User: My target is a plasmid stabilization system protein from Lacipirellulaceae, and my binder is a nanobody. Where do they meet?

Target sequence: MTFSIELLPRAQGDFEVMFSYLWKRSPEGAESWRQAFELATKRLKTNPLSCGLAPENKHFVFELRQLLFKTRYGRTYRAVFRIDESRVSIFRLCGPGQAPLSLDEIPYR

Starting nanobody: EVQLVESGGGLVQPGGSLRLSCAASGFTVLYYTVAWFRQAPGKEREGVSGIRALFGDIYYADSVKGRFTISSDNAKNTVYLQMNSLRPEDTAVYYCARLKSTSDPPLGPSDVAYWGKGTLVTVSS

A model of the two together, with the target as the first chain:
């Protein structure tokens, strides 16, 4: 079974901020990070249930999961997402060491 | 404002090649499905190929598989269609399009949010 993936507007903003930050430090590093994200999302296409529950999950009426991925520099990022039938919706991205998101940082809708 | 500007069309002999370019502004091609459609005289506009670079999703119509290659240059915000082994039946106006959502195709005209103005490709001996 193959899942469709949607990057919601706030997650797109998160991606742009992170990518721009990395690009200013190293264009090669930013591209490596983008490729790591692309590779990690293949797991969401085929087996999103293999991703563990997000720490934020206990505050929501629906199930939140997280996809963890690492760059070549070993820093761990996470994508917070929900599964609805055959659709994966990525709500937010979080950088290394970022605390779990508060309720108002994740859109319910 | 979203804009899609196609270039690279022209007259070519059968068996020849052309490379179409679609320069996008007002949105980032990385996040959306950007696609090529074509319309031959007397026919409906049909999907040719599509790419959603963020997730590595690429689509080709059966009639062009193995001959056409879609790609993107995300730094230039541009999508390309390399058309090889061209045939007279490939003659059409080719349109660049951005689809309505970030979800996977199918590529129908009803899925398009924004159209470019088109570039004419004529394949004729």
């Amino acid at each position: 079974m193959t899942f469709s993936i949607e990057l919601l507007p706030r997650a797109q903003g998160d991606f742009e901020v992170m990518f721009s930050y990395l690009w200013k430090r190293s264009p090669e590093g930013a591209e490596s990070w983008r490729q790591a994200f692309e590779l990690a999302t293949k797991r969401l296409k085929t087996n999103p249930l293999s991703c563990g529950l997000a720490p934020e999950n206990k505050h929501f009426v629906f199930e939140l999961r997280q996809l963890l991925f690492k760059t070549r520099y070993g820093r761990t990022y996470r994508a917070v997402f929900r599964i609805d039938e055959s659709r994966v919706s990525i709500f937010r991205l979080c950088g290394p060491g970022q605390a779990p998101l508060s309720l108002d940082e994740i859109p319910y809708r | 404002e979203v804009q899609l500007v196609e270039s690279g069309g022209g007259l070519v002999q059968p068996g020849g090649s052309l490379r179409l370019s679609c320069a996008a502004s007002g949105f980032t091609v990385l996040y959306y499905t950007v696609a090529w459609f074509r319309q031959a005289p007397g026919k409906e506009r049909e999907g040719v190929s599509g790419i959603r670079a963020l997730f590595g999703d690429i689509y080709y119509a059966d009639s062009v598989k193995g001959r056409f290659t879609i790609s993107s240059d995300n730094a230039k915000n541009t999508v390309y269609l390399q058309m090889n082994s061209l045939r007279p039946e490939d003659t059409a106006v080719y349109y660049c399009a951005r689809l309505k959502s970030t979800s996977d195709p199918p590529l129908g005209p009803s899925d398009v949010a924004y159209w470019g103005k088109g570039t004419l490709v004529t394949v004729s001996s």

Model: The site spans two target helices, one carrying Gln12, Phe15 and Glu16, the other Arg34, Phe37, Thr41 and Lys45, plus a strand carrying Ile5 and Leu7. All structures and binding effects here come from computation, not measurement. Numbering runs sequentially along each chain, without an antibody scheme.

User: Binder Tyr31, in CDR1, rests against target Leu7, Gln12, Phe15 and Glu16. Is p.Tyr31Ile worth pursuing for binding?

Model: Yes, it is predicted to bind better and becomes the baseline for the next round. Isoleucine keeps those contacts except Glu16, while binder Thr102 gains contact with target Gln12 and a hydrogen bond to the target's Leu7 backbone. A compact hydrophobic side chain probably fits this partly nonpolar patch better.

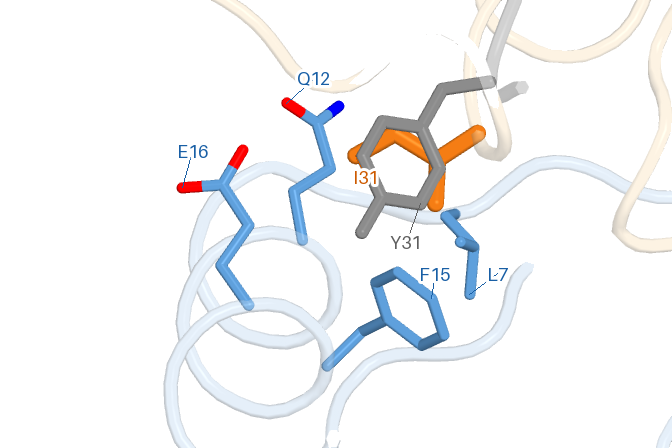
The p.Tyr31Ile substitution, old side chain gray and new orange, with target Leu7, Gln12, Phe15 and Glu16 in blue. Each close-up shows one of several predicted models, with close polar atoms joined by dashes; the description keeps to bonds found in a majority of the models.

User: Binder Tyr32 in CDR1 touches and hydrogen-bonds to target Gln12; binder Asp104 in CDR3 has no stable partner. What would you expect from p.Tyr32Leu + p.Asp104Val?

Model: Expect weaker binding, so the baseline stays. Leucine only grazes target Gln12, binder Ile31 loses target Leu7, and binder Thr102 loses its new contacts. Removing tyrosine's ring and hydroxyl may be responsible, though this round cannot separate the substitutions.

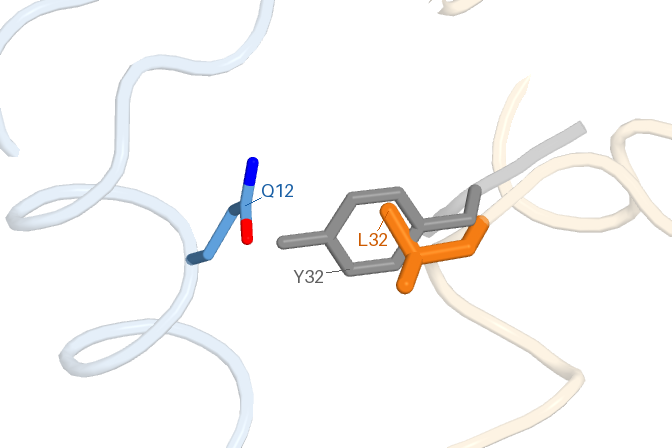
The p.Tyr32Leu substitution beside target Gln12.

User: In the binder's CDR1, Phe27 makes no lasting contact, while Leu30 lies against target Phe15, Phe19 and Arg34. What happens to binding with p.Phe27Met + p.Leu30Phe?

Model: Predicted binding increases, and both join the baseline. The new phenylalanine meets target Phe15, Arg34 and Glu38, and methionine brushes target Glu16. Binder Tyr32 gains a hydrogen bond to that glutamate, although binder Thr102 loses its contacts. The ring may bridge the helices well, but neither substitution can be credited alone.

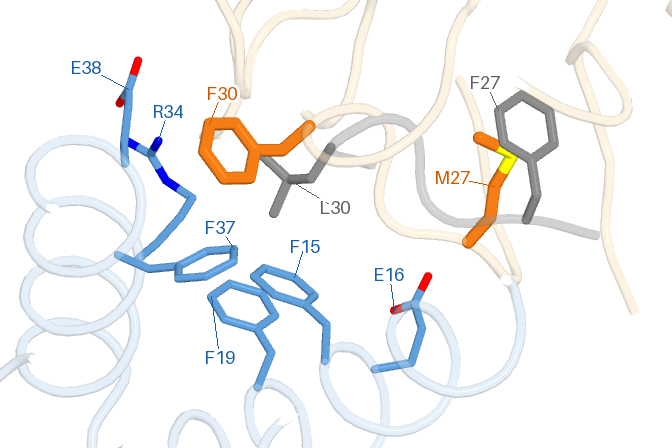
The p.Phe27Met + p.Leu30Phe substitutions with target Phe15, Glu16, Phe19, Arg34, Phe37 and Glu38.

User: Binder Thr28 in CDR1 touches target Phe15 and hydrogen-bonds to target Glu16 through backbone and side chain. How would binding shift with p.Thr28Tyr?

Model: It is predicted to weaken, so threonine stays. Tyrosine reaches target Phe19 and hydrogen-bonds to target Ser20, giving up the original contacts. Its hydroxyl probably sits too far out to replace threonine's beside the glutamate.

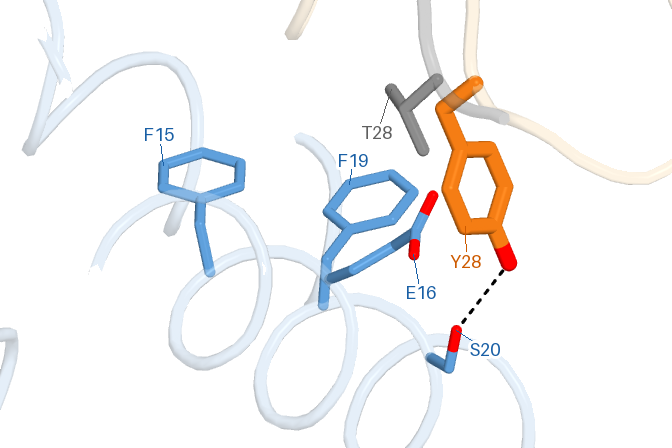
The p.Thr28Tyr substitution with target Phe15, Glu16, Phe19 and Ser20.

User: Binder Ile31 now contacts target Leu7, Gln12, Phe15 and Glu16. Tell me whether p.Ile31Leu binds better or worse than the baseline.

Model: Far worse, by prediction, so it is dropped. Leucine loses target Leu7, and binder Thr28 loses its packing on target Phe15 and its backbone bond to target Glu16, although binder Thr102 regains its bond to the strand. Isoleucine branches nearer the backbone than its isomer leucine, so shape probably matters here.

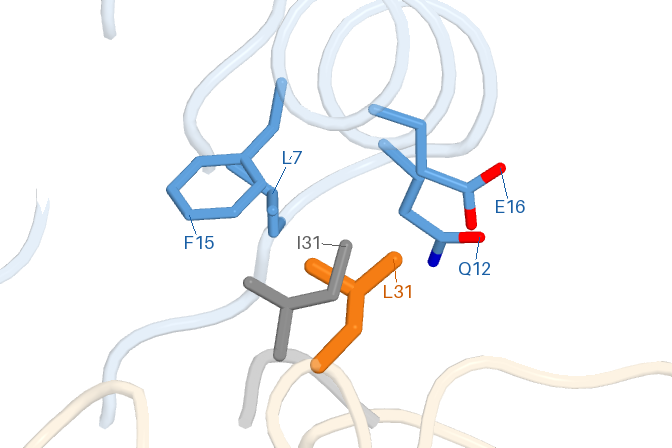
The p.Ile31Leu substitution with target Leu7, Gln12, Phe15 and Glu16.

User: Binder Tyr32 leans on target Gln12 and hydrogen-bonds to target Glu16. Is p.Tyr32Glu worth pursuing?

Model: No, predicted binding is far worse. No reliable arrangement of the complex emerges, so the new contacts are unknown. Plausibly, replacing an aromatic hydrogen-bond donor with a negative charge repels target Glu16.

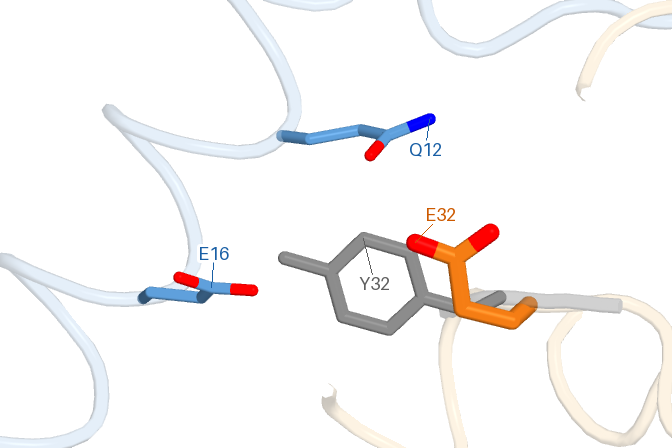
The p.Tyr32Glu substitution with target Gln12 and Glu16.

User: Binder Ile31 sits against target Leu7, Gln12, Phe15 and Glu16, while binder Ser103 in CDR3 has no consistent contact. What would you expect from p.Ile31Leu + p.Ser103Gly?

Model: Expect much weaker binding; neither is kept. Leucine retains isoleucine's partners, but binder Thr28 loses its hold on target Phe15 and Glu16. Leucine alone is already costly, so glycine's added flexibility need not be the cause.

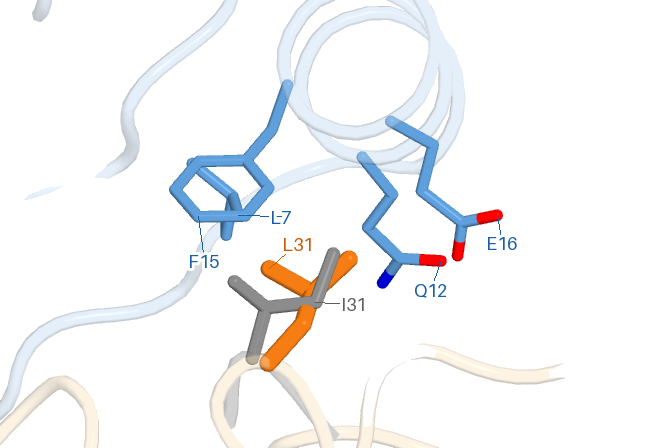
The p.Ile31Leu substitution beside target Leu7, Gln12, Phe15 and Glu16.

User: Binder Phe55 in CDR2 contacts target Ile5 and Thr41, and its backbone hydrogen-bonds to target Lys45. With binder Ile31 on its usual patch, what happens upon p.Ile31Leu + p.Phe55Met?

Model: Computed binding decreases sharply, and the baseline stands. Leucine keeps the patch. Methionine touches target Ile5, Thr41 and Lys45 without the backbone bond, and binder Asn74 loses target Arg34. Leucine could again account for the drop, leaving methionine's own effect unknown.

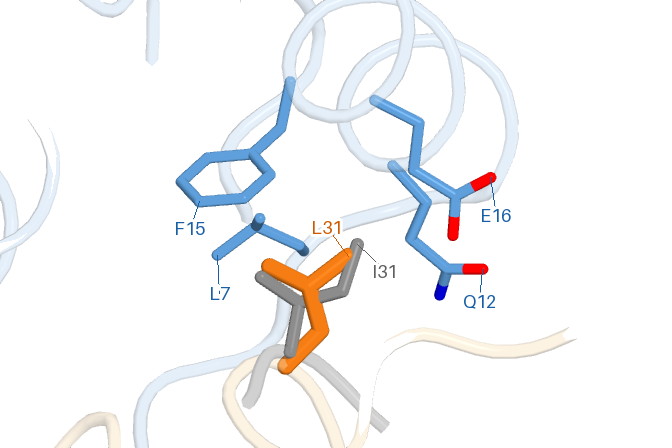
The p.Ile31Leu substitution among target Leu7, Gln12, Phe15 and Glu16.

User: How would binding shift if p.Ile31Phe replaced the isoleucine touching target Leu7, Gln12, Phe15 and Glu16?

Model: It is expected to weaken greatly. Phenylalanine reaches the same residues, but the nanobody repositions. Binder Leu54 gains target Phe15, while binder Thr28 loses target Phe15 and Glu16. The ring probably needs more room than this spot offers.

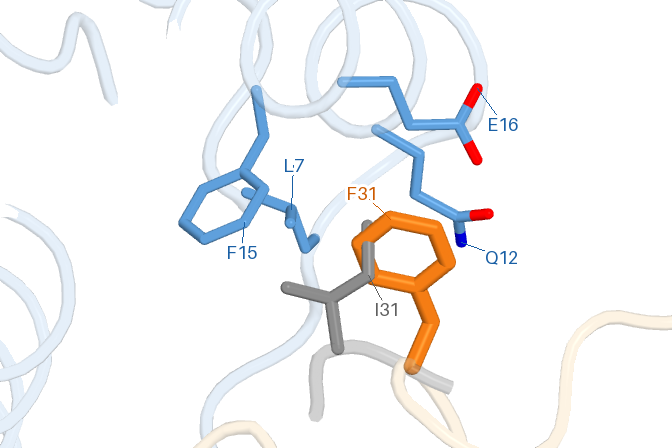
The p.Ile31Phe substitution with target Leu7, Gln12, Phe15 and Glu16.

User: Binder Thr28 holds target Phe15 and Glu16, and binder Ser101 in CDR3 has no settled partner. Tell me whether p.Thr28Asn + p.Ser101Arg binds better or worse.

Model: Worse, as modelled, so neither carries forward. Asparagine keeps the packing and backbone bond but lacks the side-chain bond to target Glu16. Arginine forms a salt bridge with target Glu6 yet approaches the like-charged target Arg87, and binder Phe55 loses target Thr41. Either the missing bond or charge repulsion could contribute.

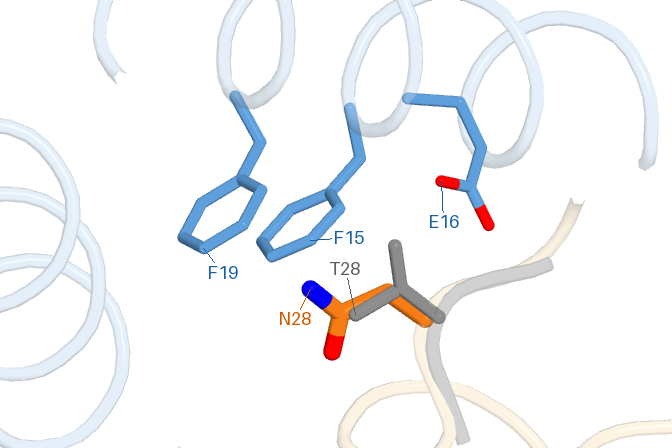
The p.Thr28Asn substitution with target Phe15, Glu16 and Phe19.

User: Binder Leu54 in CDR2 nestles against target Phe37 and Glu38. Is p.Leu54Tyr worth pursuing?

Model: No, it is predicted to bind far worse. Tyrosine keeps both partners and adds packing and a hydrogen bond with target Thr41, which binder Phe55 loses. Crowding is possible, but the contacts alone don't explain so large a drop.

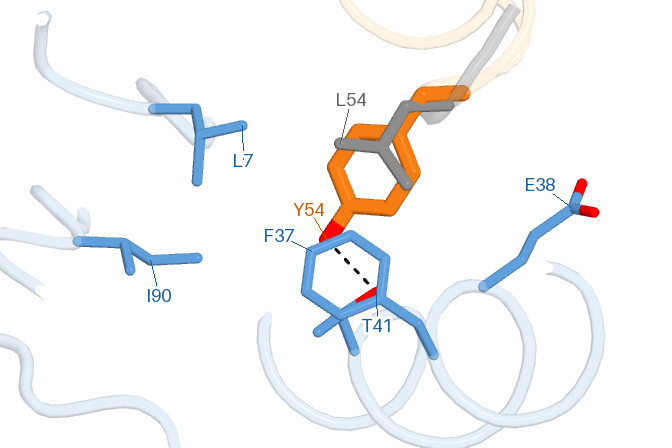
The p.Leu54Tyr substitution with target Leu7, Phe37, Glu38, Thr41 and Ile90.

User: What would you expect from p.Ile31Tyr, restoring the starting residue where isoleucine meets target Leu7, Gln12, Phe15 and Glu16?

Model: Expect much weaker binding, so isoleucine remains. The complex cannot be placed with confidence. Bulk is again a likely problem, perhaps aggravated by the neighbouring ring of binder Phe30, which the starting design lacks.

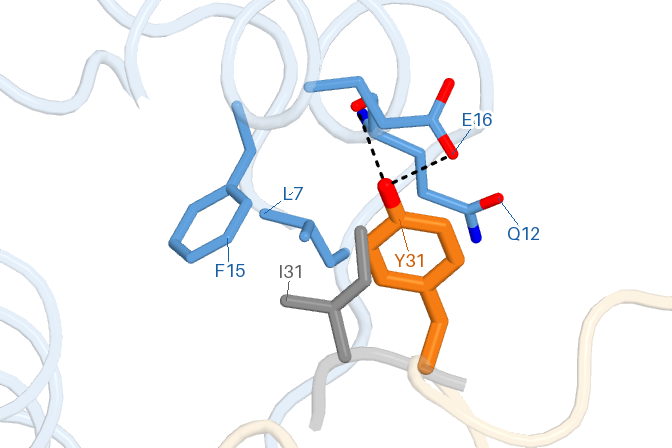
The p.Ile31Tyr substitution with target Leu7, Gln12, Phe15 and Glu16.

User: Returning to binder Leu54, against target Phe37 and Glu38, what happens with p.Leu54Ser?

Model: Predicted binding decreases, and leucine stays. Serine only skims target Glu38 and Thr41. Binder Phe30 picks up target Phe37 and binder Thr102 meets target Glu6, but these apparently cannot replace leucine's hydrophobic packing.

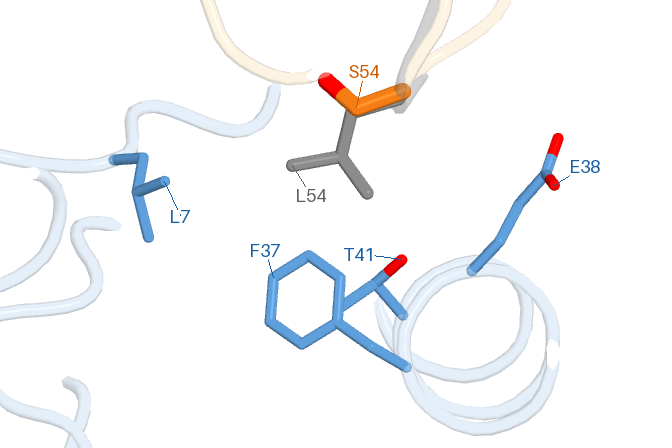
The p.Leu54Ser substitution with target Leu7, Phe37, Glu38 and Thr41.

User: Binder Phe55 still touches target Ile5 and Thr41, its backbone bonded to target Lys45. How would binding shift with p.Phe55His?

Model: It is predicted to strengthen, making this the baseline. Histidine hydrogen-bonds to target Thr41 and the backbones of target Glu38 and Lys42, and rests against target Thr41, Lys42 and Lys45. Binder Thr102 engages target Glu6, Leu7 and Gln12, while binder Ile31 loses target Glu16 and binder Asn74 loses target Arg34. A ring with hydrogen-bonding nitrogens probably suits this polar stretch of helix better.

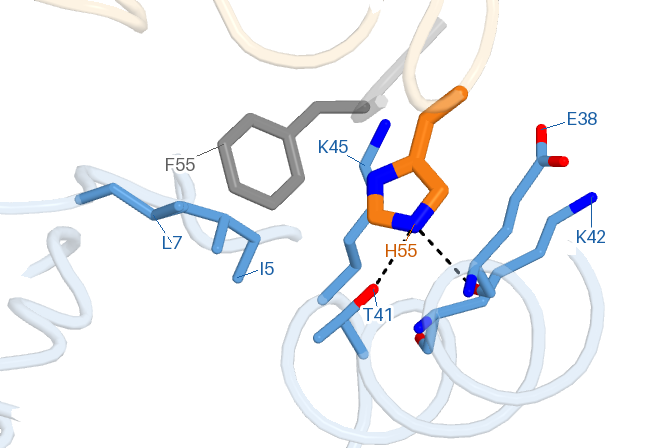
The p.Phe55His substitution with target Ile5, Leu7, Glu38, Thr41, Lys42 and Lys45.

User: Binder Tyr32 now lies against target Gln12 and Glu16, hydrogen-bonding to the latter. Tell me whether p.Tyr32Leu alone binds better or worse than this baseline.

Model: Far worse, by prediction, so tyrosine stays. Leucine scarcely reaches target Gln12, and binder Ser101 and Thr102 each lose a hydrogen bond to target Glu6. Gains elsewhere, including binder Arg98 bonding to target Gln12, do not compensate. The position probably needs tyrosine's reach and hydroxyl.

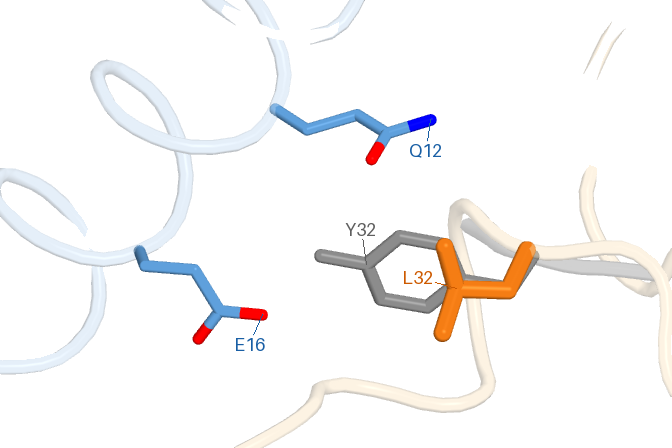
The p.Tyr32Leu substitution with target Gln12 and Glu16.

User: Binder Leu54 still contacts target Phe37 and Glu38. Is p.Leu54Asn worth pursuing?

Model: No, modelled binding is far worse. Asparagine makes only glancing contact with target Glu38 and Thr41, and binder His55 loses its hydrogen bonds to both, despite gaining target Ile5. Asparagine is close to leucine in size, suggesting that nonpolar character matters too.

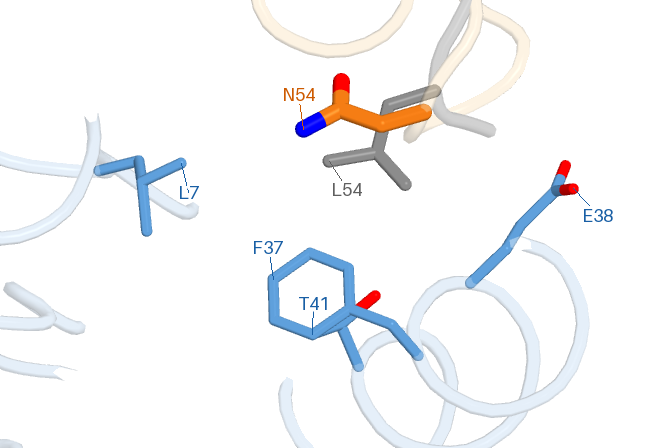
The p.Leu54Asn substitution with target Leu7, Phe37, Glu38 and Thr41.

User: Binder Lys100 in CDR3 just brushes target Glu6 and Gln12. What would you expect from p.Lys100Val?

Model: Expect roughly unchanged binding, and the baseline keeps lysine. Valine brushes the same residues, so this side chain probably contributes little to the interface.

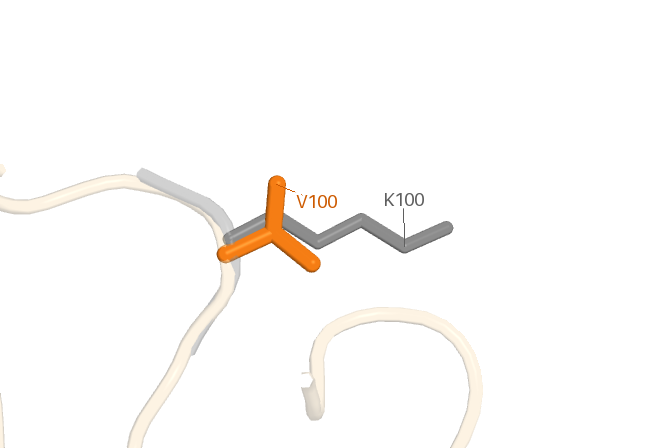
The p.Lys100Val substitution, with no target residue near enough to draw.

User: Binder Asp57 in CDR2 forms a salt bridge with target Lys45. What happens with p.Asp57Ser?

Model: Predicted binding falls steeply, so aspartate stays. Serine finds no lasting partner, and the nanobody shifts. Among other changes, binder Phe30 trades target Phe15 and Arg34 for target Phe37, and binder Thr28 loses target Phe19. The charge pair probably anchors the binder's orientation.

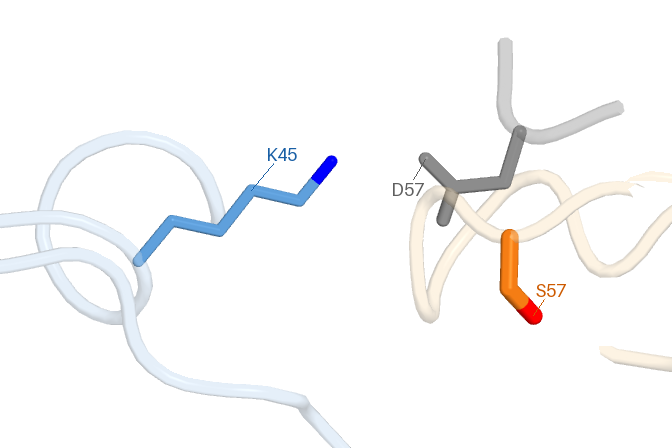
The p.Asp57Ser substitution with target Lys45.

User: Which design comes out best overall?

Model: The one carrying p.Phe27Met + p.Leu30Phe + p.Tyr31Ile + p.Phe55His. It is predicted to bind far better than the start, with a confidently modelled interface.

Final sequence: EVQLVESGGGLVQPGGSLRLSCAASGMTVFIYTVAWFRQAPGKEREGVSGIRALHGDIYYADSVKGRFTISSDNAKNTVYLQMNSLRPEDTAVYYCARLKSTSDPPLGPSDVAYWGKGTLVTVSS

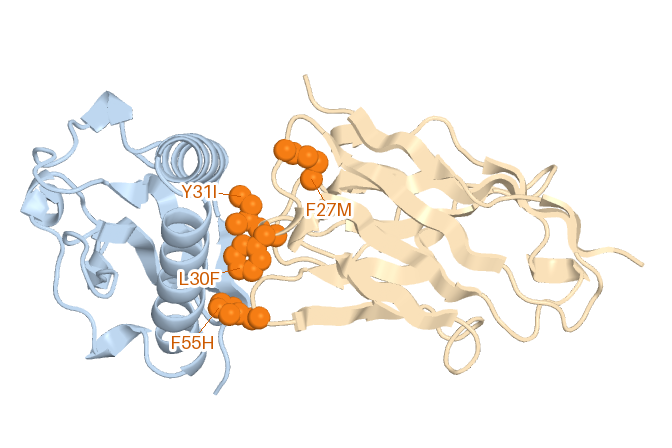
The whole final complex, target pale blue and binder pale orange, with side chains that differ from the start as orange spheres.

User: What does this target want from a binder?

Model: In the binder's CDR1, the predictions favor compact, beta-branched Ile31 against target Leu7, Gln12 and Phe15, with the hydroxyls of binder Thr28 and Tyr32 bonding to target Glu16. Binder Phe30 spans the helices, though its benefit is not separated from that of binder Met27.

In CDR2, they favor medium-sized, hydrophobic Leu54 against target Phe37, the polar ring of binder His55 beside target Thr41, and acidic binder Asp57 opposite target Lys45. In the final model, binder Ser101, Thr102 and Ser103 hydrogen-bond to target Glu6, binder Asp104 pairs with target Arg87, and binder Arg52 bonds to the target's Ile5 backbone, although no round isolates their contributions.

The predictions disfavor leucine or aromatic rings at binder position 31, tyrosine at 28, leucine or glutamate at 32, bulky or small polar side chains at 54, and losing the negative charge at 57.